Q: The target is toxin MazF from Lentilactobacillus, and the binder is a minibinder of 63 residues. What are the two sequences?

A: Here they are. Every structure and every effect discussed below is computed, resting on how a structure prediction model rates the interface, and none of it has been measured.

Target sequence: MKNNTIAIAFITYSDQVGKGKTRPVLIYKQDDAHYQLFKITTKYETKSEHIRKFYYKVQEWQEAGLNRPSWIDTSTLVDFHKEWQIIKVGKLQLDDIIGLDQFLESHRTEYL

Starting binder sequence: DEEDEDDEEQRDLLKQIASLFKKRFPSAEVIKFVKKVLSSNLSITEKLRRLISYFSKLEKEED

Predicted structure:
């Protein structure tokens, strides 16, 4: 799958070994063996400010293949083996590709 | 943080994947399998795993 693909995959919880949830994700980077994914969530209003400051709001979510207004959680890239099961549902639109890159740059110091 | 997502989102994913099957793989065999999984007593998590596995298999065979 190419970068900027929207997909559905099983993602483990960071604090629970072997537990996880199937969820939408963005393929942001990759190498020969792994995708580097951002998780996608619909839960913005219930999150604390220190969490949601990393959430980029997807502007064209329907065109990207998402079912609901959604945010990209940019706080962590998830390492995902390319042999694991993942299905394509769409791709991030050009305005959101540009917007995400601008968001990441403007928040660069927040990741320290 | 991720543990606070609810069953409604998981059900929306099931509906989305079922729709993708109809769009990409609309054969009678595939429709029968998808209906069988959706009507089963399996948990939402297991239904999702089975549908994603089957979809991934069909995509690889298409390539």
């Amino acid at each position: 799958m190419k970068n900027n693909t929207i997909a559905i995959a099983f993602i483990t919880y960071s604090d629970q070994v072997g537990k996880g949830k199937t969820r939408p994700v963005l393929i942001y980077k990759q190498d020969d063996a792994h995708y580097q994914l951002f998780k996608i969530t619909t839960k913005y209003e219930t999150k604390s400010e220190h969490i949601r400051k990393f959430y980029y709001k997807v502007q064209e979510w329907q065109e990207a293949g998402l079912n609901r207004p959604s945010w990209i959680d940019t706080s962590t890239l998830v390492d995902f083996h390319k042999e694991w099961q993942i299905i394509k549902v769409g791709k991030l639109q050009l305005d959101d590709i540009i917007g995400l890159d601008q968001f990441l740059e403007s928040h660069r110091t927040e990741y320290l | 943080d991720e543990e606070d997502e609810d069953d409604e989102e998981q059900r929306d994913l099931l509906k989305q994947i079922a729709s993708l099957f109809k769009k990409r793989f609309p054969s009678a065999e595939v429709i029968k399998f998808v209906k069988k999984v959706l009507s089963s007593n399996l948990s939402i998590t297991e239904k999702l795993r089975r549908l994603i596995s089957y979809f991934s298999k069909l995509e690889k065979e298409e390539d």

Q: Take the starting design as the current lead and make Q16W together with V30T. What consequence does this pair have for the binding of the binder to the target?

A: Predicted binding becomes stronger, so this variant is the new lead. Binder residue 16 sits on the first helix. As Q16, its side chain hydrogen-bonds to target N67 and to the backbone of target G65. W16 gives up those bonds and lies against target I8, P24, L66, N67 and V89. A likely reason is that a large aromatic side chain suits this mostly nonpolar patch. Binder residue 30, on the second helix, has no steady target contact before or after, but the pair was not separated.

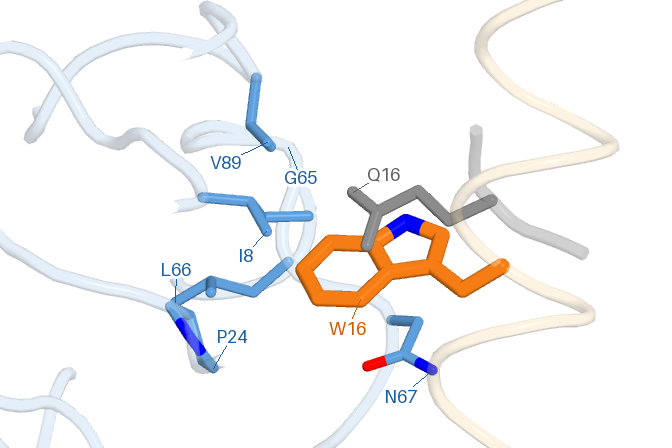
Close-up of Q16W, with the old side chain in gray, the new one in orange and target residues I8, P24, G65, L66, N67 and V89 in blue. Each close-up shows one of several predicted models, with close polar atoms joined by dashes; the text follows the consensus of the predictions, so the two can differ.

Q: On that lead, consider F55E with S56T, both on the binder's third helix. Does the pair improve binding, or is it a liability?

A: It's a serious liability in the model: predicted binding is far weaker, and the current lead stays. F55 rests against target I87, and E55 still does, but now brings a negative charge to a nonpolar side chain. That mismatch may explain much of the loss. S56T changes little, with light touches on target Q85 and I86 persisting. Binder E59 also loses its contact with target I87 and its hydrogen bond to the backbone of target K88. The two mutations came together, so the blame can't be strictly assigned.

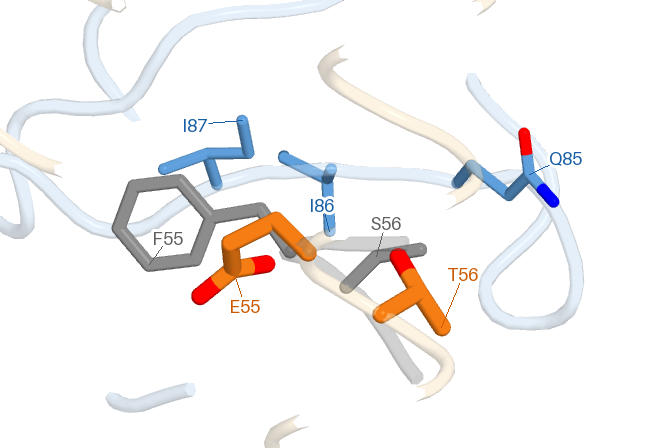
Close-up of F55E and S56T beside target residues Q85, I86 and I87.

Q: Next, W16F and F55V. Would one anticipate this variant to bind the target less well than the current lead?

A: Yes, the predicted binding is weaker, and the lead is kept. W16 covers five target residues, whereas F16 reaches only N67 and V89. V55 still packs against target I87, with a smaller side chain than F55. New polar contacts appear on the first helix, where binder E8 pairs with target K43 and binder E9 hydrogen-bonds to target T42, yet they don't rescue the prediction. Perhaps F16 covers too little while offering no hydrogen bond in return, though F55V may share the blame.

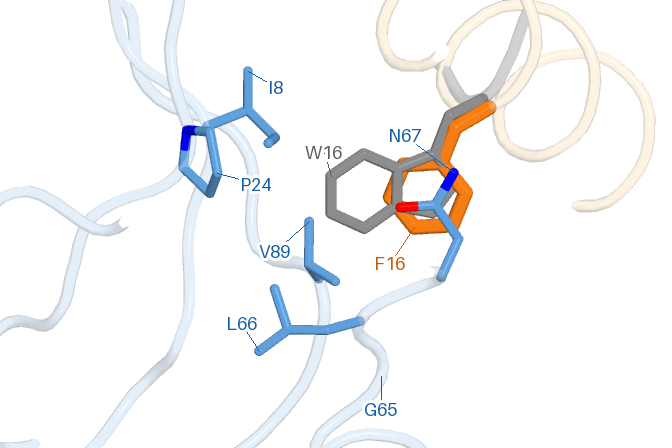
Close-up of W16F, with target residues I8, P24, G65, L66, N67 and V89.

Q: Now E5K and E9M on the current lead. Does this pair impair binding of the binder to the target?

A: Yes, predicted binding is impaired, and the lead is unchanged. E5, in the binder's N-terminal loop, forms a salt bridge with target K43; K5 merely grazes target Y13 and K21. E9, at the start of the first helix, forms a salt bridge with target K21 and lies against target K43; M9 keeps only the K43 contact. The simplest inference is that losing two acids beside target lysines costs favorable charge pairing. Which loss matters more is not resolved.

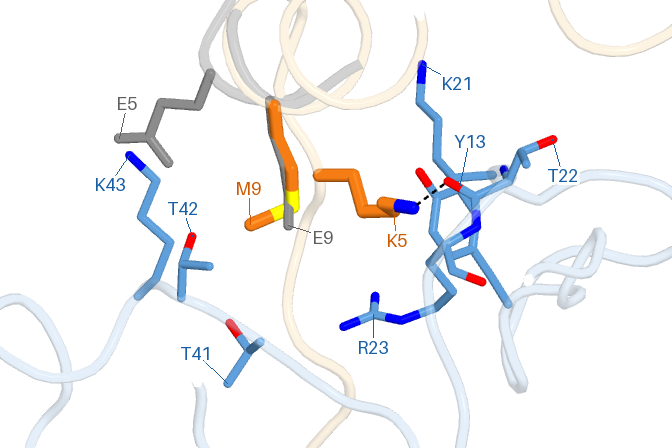
Close-up of E5K and E9M near target residues Y13, K21, T22, R23, T41, T42 and K43, with the old binder laid onto the new pose.

Q: Which direction does the affinity for the target move with R24L and S56F?

A: Downward, according to the prediction, so the lead stands. R24, on the binder's first helix, makes only slight contact with target K88, and L24 makes no steady contact at all. On the third helix, S56 skims target Q85, I86 and I87, while F56 settles against Q85. Binder L20 even gains a contact with target V89. The contacts don't really account for the drop: more packing at position 56 does not bring a better prediction here.

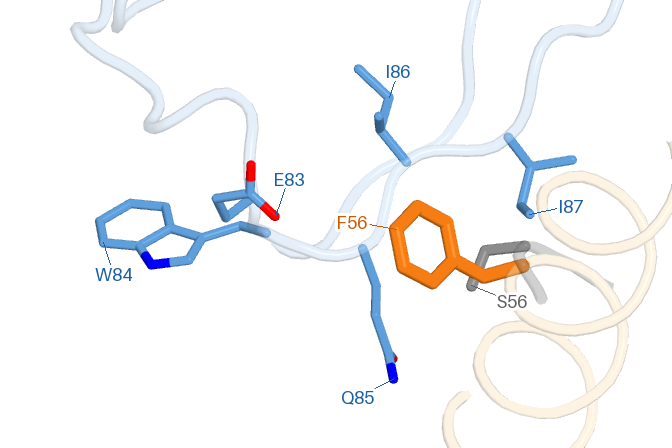
Close-up of S56F, with target residues E83, W84, Q85, I86 and I87.

Q: Could you give me your verdict on D12L with I17V: a help, a hindrance, or neither for binding the target?

A: A major hindrance, by the prediction; the lead is retained. Both residues are on the binder's first helix. In the lead, D12 hydrogen-bonds to target N67 and forms a salt bridge with target R68, while I17 packs against target I8. With both mutations, the model no longer places the binder reliably, so no new contacts can be read. L12 cannot carry the negative charge that pairs with R68, which plausibly hurts, but the share due to I17V is unknown.

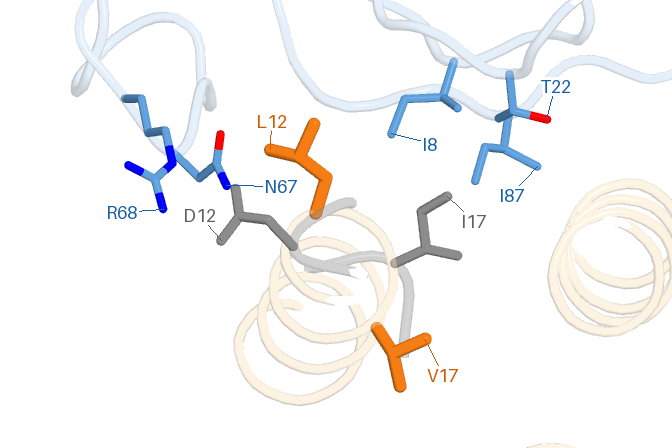
Close-up of D12L and I17V near target residues I8, T22, N67, R68 and I87, with the variant laid onto the earlier design's pose.

Q: What consequence do Q10M and I52T have for the binding of the binder to the target?

A: Predicted binding becomes weaker, and the lead holds. The side chain of Q10, on the first helix, hydrogen-bonds to the backbone of target T22; M10 only brushes target K21 and T22. On the third helix, I52 packs against target T22 and I87, and T52 keeps just I87. Both changes could plausibly hurt, one by removing a hydrogen bond and the other by trimming nonpolar contact. Their effects can't be told apart.

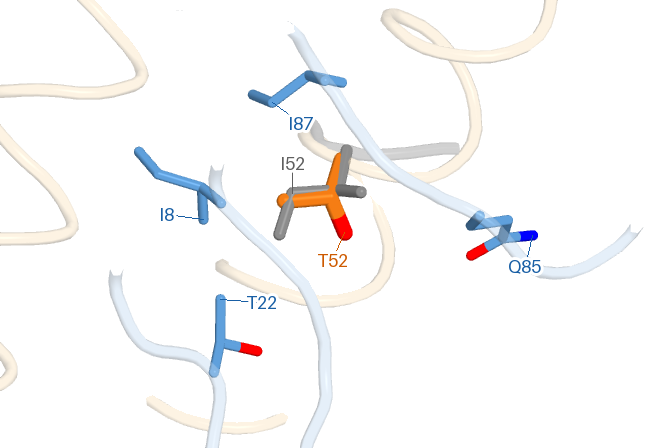
Close-up of I52T, with target residues I8, T22, Q85 and I87.

Q: Does the pair D12M and I17E improve binding, or is it a liability?

A: It's a large liability in the prediction, and the lead remains. Again the model finds no dependable placement for the binder, so the new side chains can't be assigned contacts. What disappears is D12's salt bridge with target R68, its hydrogen bond to target N67, and I17's packing on target I8. M12 is uncharged, and E17 would put a charge where a nonpolar side chain met an isoleucine. Either could contribute. D12L also removed the acid and also came with a collapse, but there too position 17 changed.

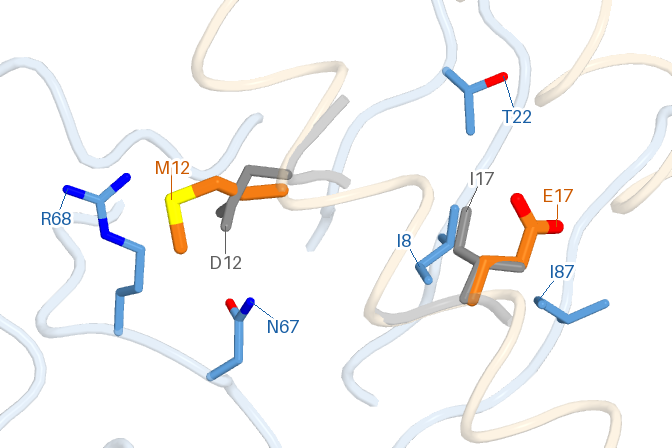
Close-up of D12M and I17E near target residues I8, T22, N67, R68 and I87, with the variant laid onto the earlier design's pose.

Q: Would one anticipate the variant with Q10E and W16F to bind the target less well than the current lead?

A: Yes, the model again predicts weaker binding, so nothing is carried forward. E10 keeps the hydrogen bond to the backbone of target T22 and also lies against target K21. F16, however, touches only target N67, where W16 also covers I8, P24, L66 and V89. Binder E9 gains hydrogen bonds to target T42, while binder E59 loses its bond to the backbone of target K88. The shrunken contact at position 16 is a reasonable suspect, and W16F accompanied a poorer prediction before, but neither test isolates it.

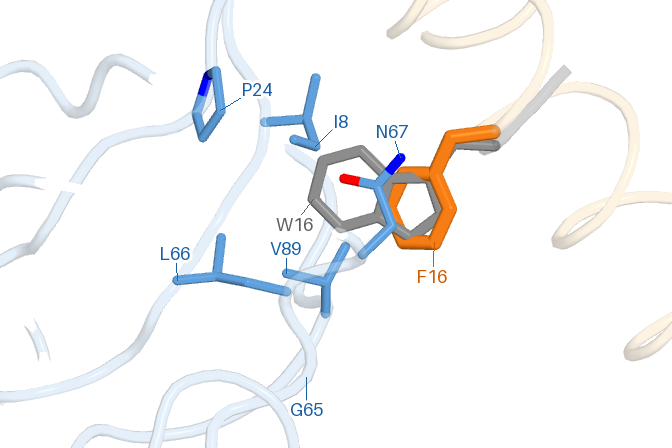
Close-up of W16F, with target residues I8, P24, G65, L66, N67 and V89, from the variant that also carries Q10E.

Q: Does combining D7E with F55V impair binding of this binder to the target?

A: Yes, binding is predicted to be impaired, and the lead stays put. Binder residue 7, at the start of the first helix, has no steady target contact as D or E. Residue 55 packs on target I87 both as F and as V. Binder L20 gains contact with target V89, which evidently doesn't compensate. V55 is smaller and lacks the aromatic ring, so it may fill the space beside I87 less well; that is only a tentative reading, as the contact itself survives.

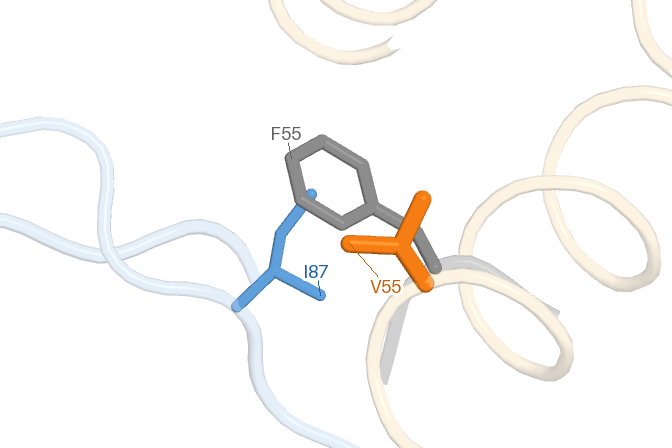
Close-up of F55V beside target residue I87.

Q: Which direction does the affinity for the target move with D6Y and E59M?

A: Downward, in the model's estimate, leaving the lead in place. In the N-terminal loop, D6 lightly touches target K21, and Y6 packs against it more fully but without the negative charge. Near the end of the third helix, E59 packs on target I87 and K88, and its side chain hydrogen-bonds to the backbone of K88. M59 keeps the packing and loses the bond. A missing polar group at position 59 is one plausible cause, with D6Y a possible contributor.

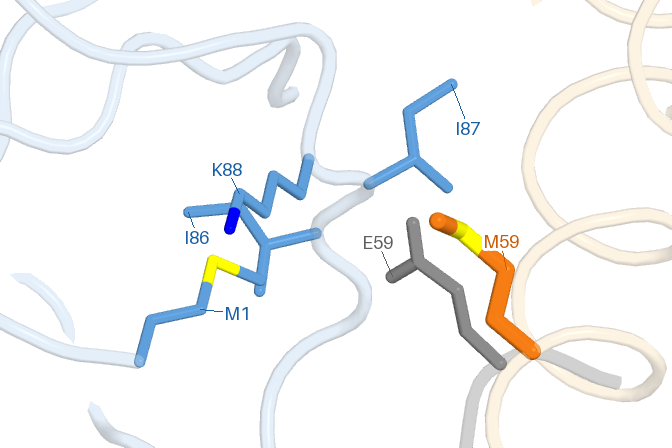
Close-up of E59M, with target residues M1, I86, I87 and K88.

Q: What is your verdict on W16S with L48S: a help, a hindrance, or neither for binding the target?

A: A hindrance, as predicted, so the lead is unchanged. S16 hydrogen-bonds to target N67 but gives up all of W16's packing. On the third helix, L48 grazes target T22, and S48 packs on it. Binder L13, L20 and I52 each pick up a contact, with target I8, V89 and Q85 respectively. The likeliest weakness is that S16 is too small to cover the nonpolar patch, even with its hydrogen bond. L48S can't be cleared, however.

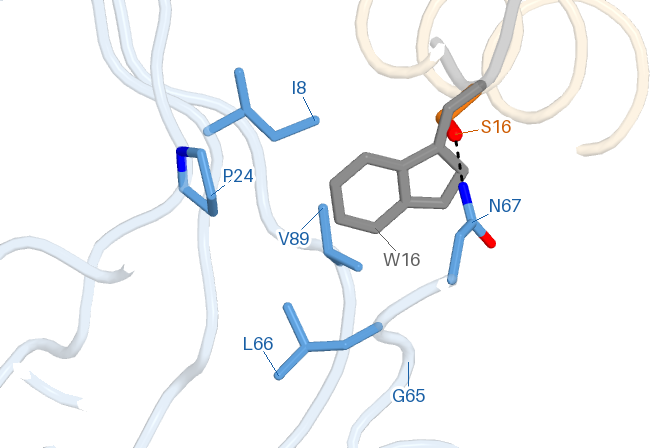
Close-up of W16S, with target residues I8, P24, G65, L66, N67 and V89.

Q: What consequence do S53A and E59Q, both on the third helix, have for the binding of the binder to the target?

A: Predicted binding becomes stronger, and this variant becomes the current lead. S53 hydrogen-bonds to target Q85, while A53 only touches it lightly. E59 bonds to the backbone of target K88; Q59 does so too and adds a bond to the backbone of I86, still packing on I87. The neutral, polar side chain of Q59 seems well suited to this exposed backbone, and its extra bond may outweigh the one lost at position 53. That division of credit is an inference.

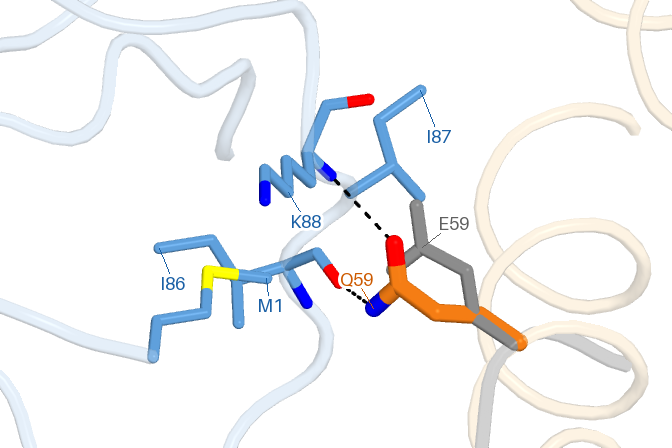
Close-up of E59Q, with target residues M1, I86, I87 and K88.

Q: On this new lead, does the pair E5W and F55V improve binding, or is it a liability?

A: It's a heavy liability, with predicted binding far weaker; the lead is kept. E5, in the N-terminal loop, makes light contact with target K43, and W5 finds no steady partner. V55 again packs on target I87, as F55 does. Earlier variants with F55V showed smaller predicted losses, which points suspicion at W5: a bulky aromatic replaces an acid near a lysine and gains nothing visible. Still, those variants had other partners, so the comparison is only suggestive.

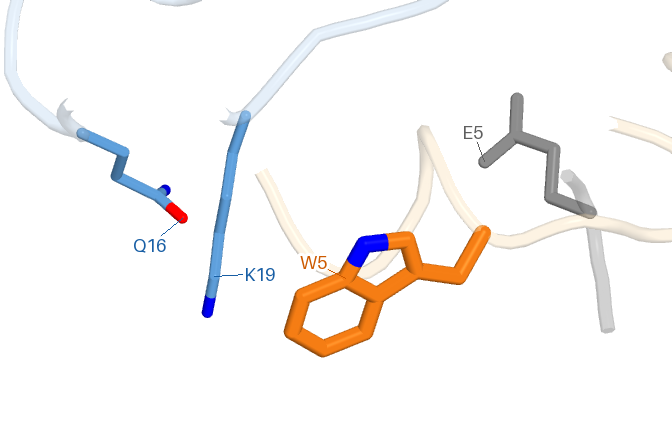
Close-up of E5W near target residues Q16 and K19, with the old binder laid onto the new pose.

Q: Would one anticipate the variant with W16Y and I52V to bind the target less well than the current lead?

A: No; the model predicts better binding, and this variant takes over as the lead. Y16 gives up W16's contacts with target I8, P24, L66 and V89, but packs on G65 and N67, and its side chain hydrogen-bonds to the backbone of G65. V52 stays on target I87 and exchanges T22 for Q85. Binder F21 gains contact with I87 as F55 loses it. Tyrosine may suit this spot by combining an aromatic ring with a polar group, though I52V could also contribute.

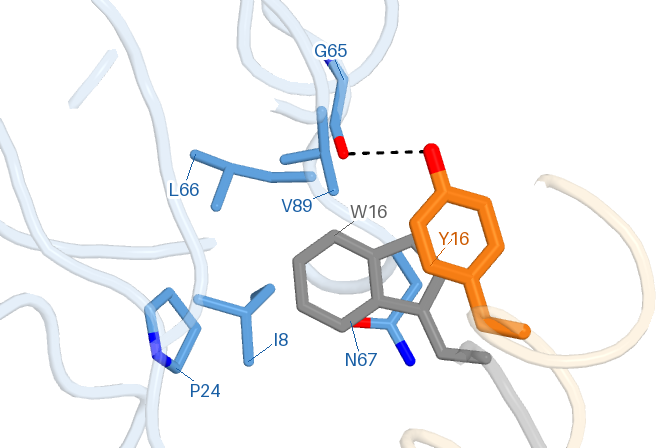
Close-up of W16Y, with target residues I8, P24, G65, L66, N67 and V89.

Q: Does the pair Y16Q and F21A, both on the first helix, impair binding of this binder to the target?

A: Yes, binding is predicted to be impaired, and the lead stays. Q16 keeps the hydrogen bond to the backbone of target G65 and adds one to N67, but loses the aromatic ring. F21 packs on target I87 and V89, whereas A21 makes no steady contact. Binder E8 regains a salt bridge with target R68, without rescuing the result. Alanine is probably too small to serve this nonpolar area, but the change at 16 may matter as well.

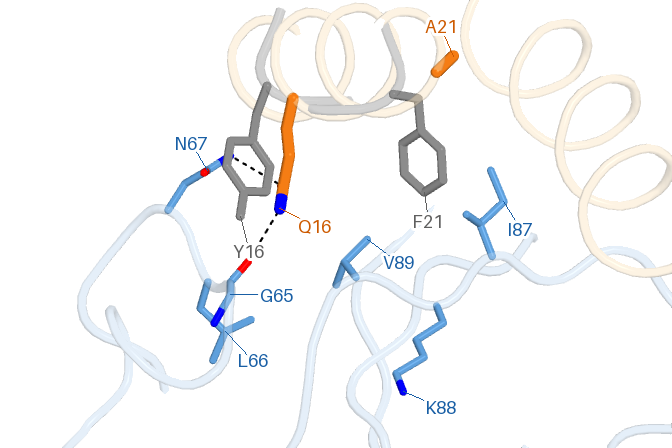
Close-up of Y16Q and F21A, with target residues G65, L66, N67, I87, K88 and V89.

Q: Which direction does the affinity for the target move with D1E and D4L, both in the N-terminal loop?

A: Nowhere; the prediction stays about level, and the lead is not replaced. D1 lightly touches target K39, and E1 forms a salt bridge with it. D4 barely meets target K21, and L4 has similarly slight contact with Y13 and K21. A gained charge pair at one position may be offset by a lost acid at the other, but the contacts don't settle that.

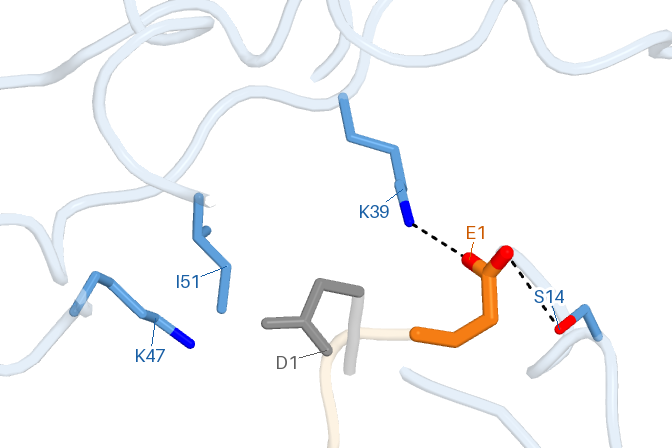
Close-up of D1E, with target residues S14, K39, K47 and I51.

Q: Consider E9R, T45D and D63Q together. Are they a help, a hindrance, or neither for binding the target?

A: A help, in the prediction, and the triple variant becomes the lead. D45, at the third helix, forms a salt bridge with target K21, where T45 has no steady contact. R9 trades E9's hydrogen bond to target T42 for one to N67, still packs on T42, and sits uncomfortably near the like charge of R68. Binder D4 also gains salt bridges with target R23 and K47. Residue 63, in the C-terminal tail, touches nothing steadily either way. New opposite-charge pairing is the likeliest benefit, but the three mutations were not separated.

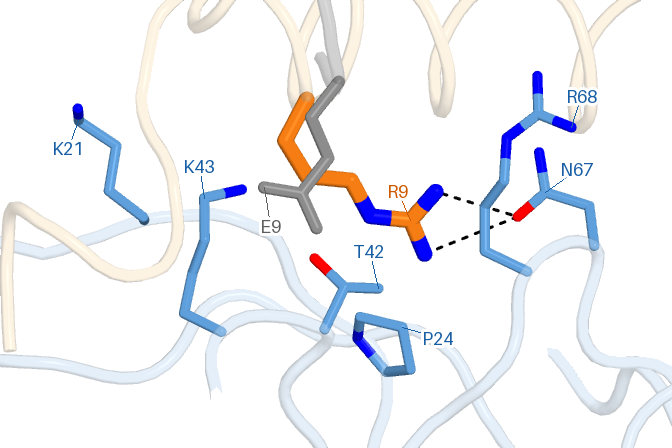
Close-up of E9R, with target residues K21, P24, T42, K43, N67 and R68.

Q: Which design is the overall best, and what does it carry?

A: It is this last lead, predicted to bind far better than the starting design. Relative to the start it carries E9R, Q16Y, V30T, T45D, I52V, S53A, E59Q and D63Q.

Final binder sequence: DEEDEDDERQRDLLKYIASLFKKRFPSAETIKFVKKVLSSNLSIDEKLRRLVAYFSKLQKEEQ

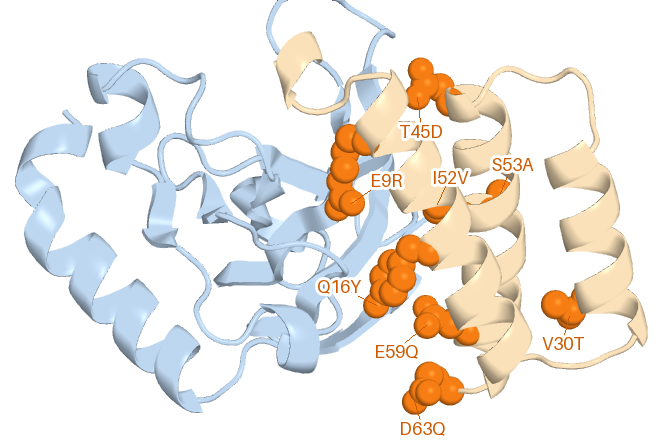
The whole final complex, with the target in pale blue, the binder in pale orange and the side chains that differ from the start shown as orange spheres.

Q: So what does this target want from a binder?

A: The predictions favor a nonpolar core framed by acids. On the first helix, L13, I17, L20 and F21 meet target P24, I8, V89 and I87, and on the third helix V52 also packs on I87. Nonpolar side chains fit there. Both variants altering I17 collapsed in the model, but each also lost D12.

Position 16 favors an aromatic residue, best as Y, which adds a hydrogen bond to the backbone of target G65. F, S and Q all appeared in variants with poorer predictions, though always with a partner mutation.

Around the core, the target offers K21, R23, K43, K47 and R68. Acids at binder positions 4, 5, 6, 12 and 45 suit them. Replacing E5 with K or W, or D12 with L or M, went with predicted losses, so those swaps are best avoided. D4L, paired with D1E, was neutral, so position 4 looks more forgiving. Position 9 stays open: M came with a predicted loss, R with a gain, each in company.

Polar side chains that reach target backbone also look valuable: Q10 at T22, and Q59 at K88. At 59, Q fared better than E in the predictions, and M worse, within combinations.

Finally, avoid a charge at position 55, and be wary of V there, although F55's own contact with I87 fades in later leads. Extra bulk at 56 brought no predicted benefit. More contacts alone did not guarantee a better prediction; matching charge and polarity to each neighbor is the safer guide.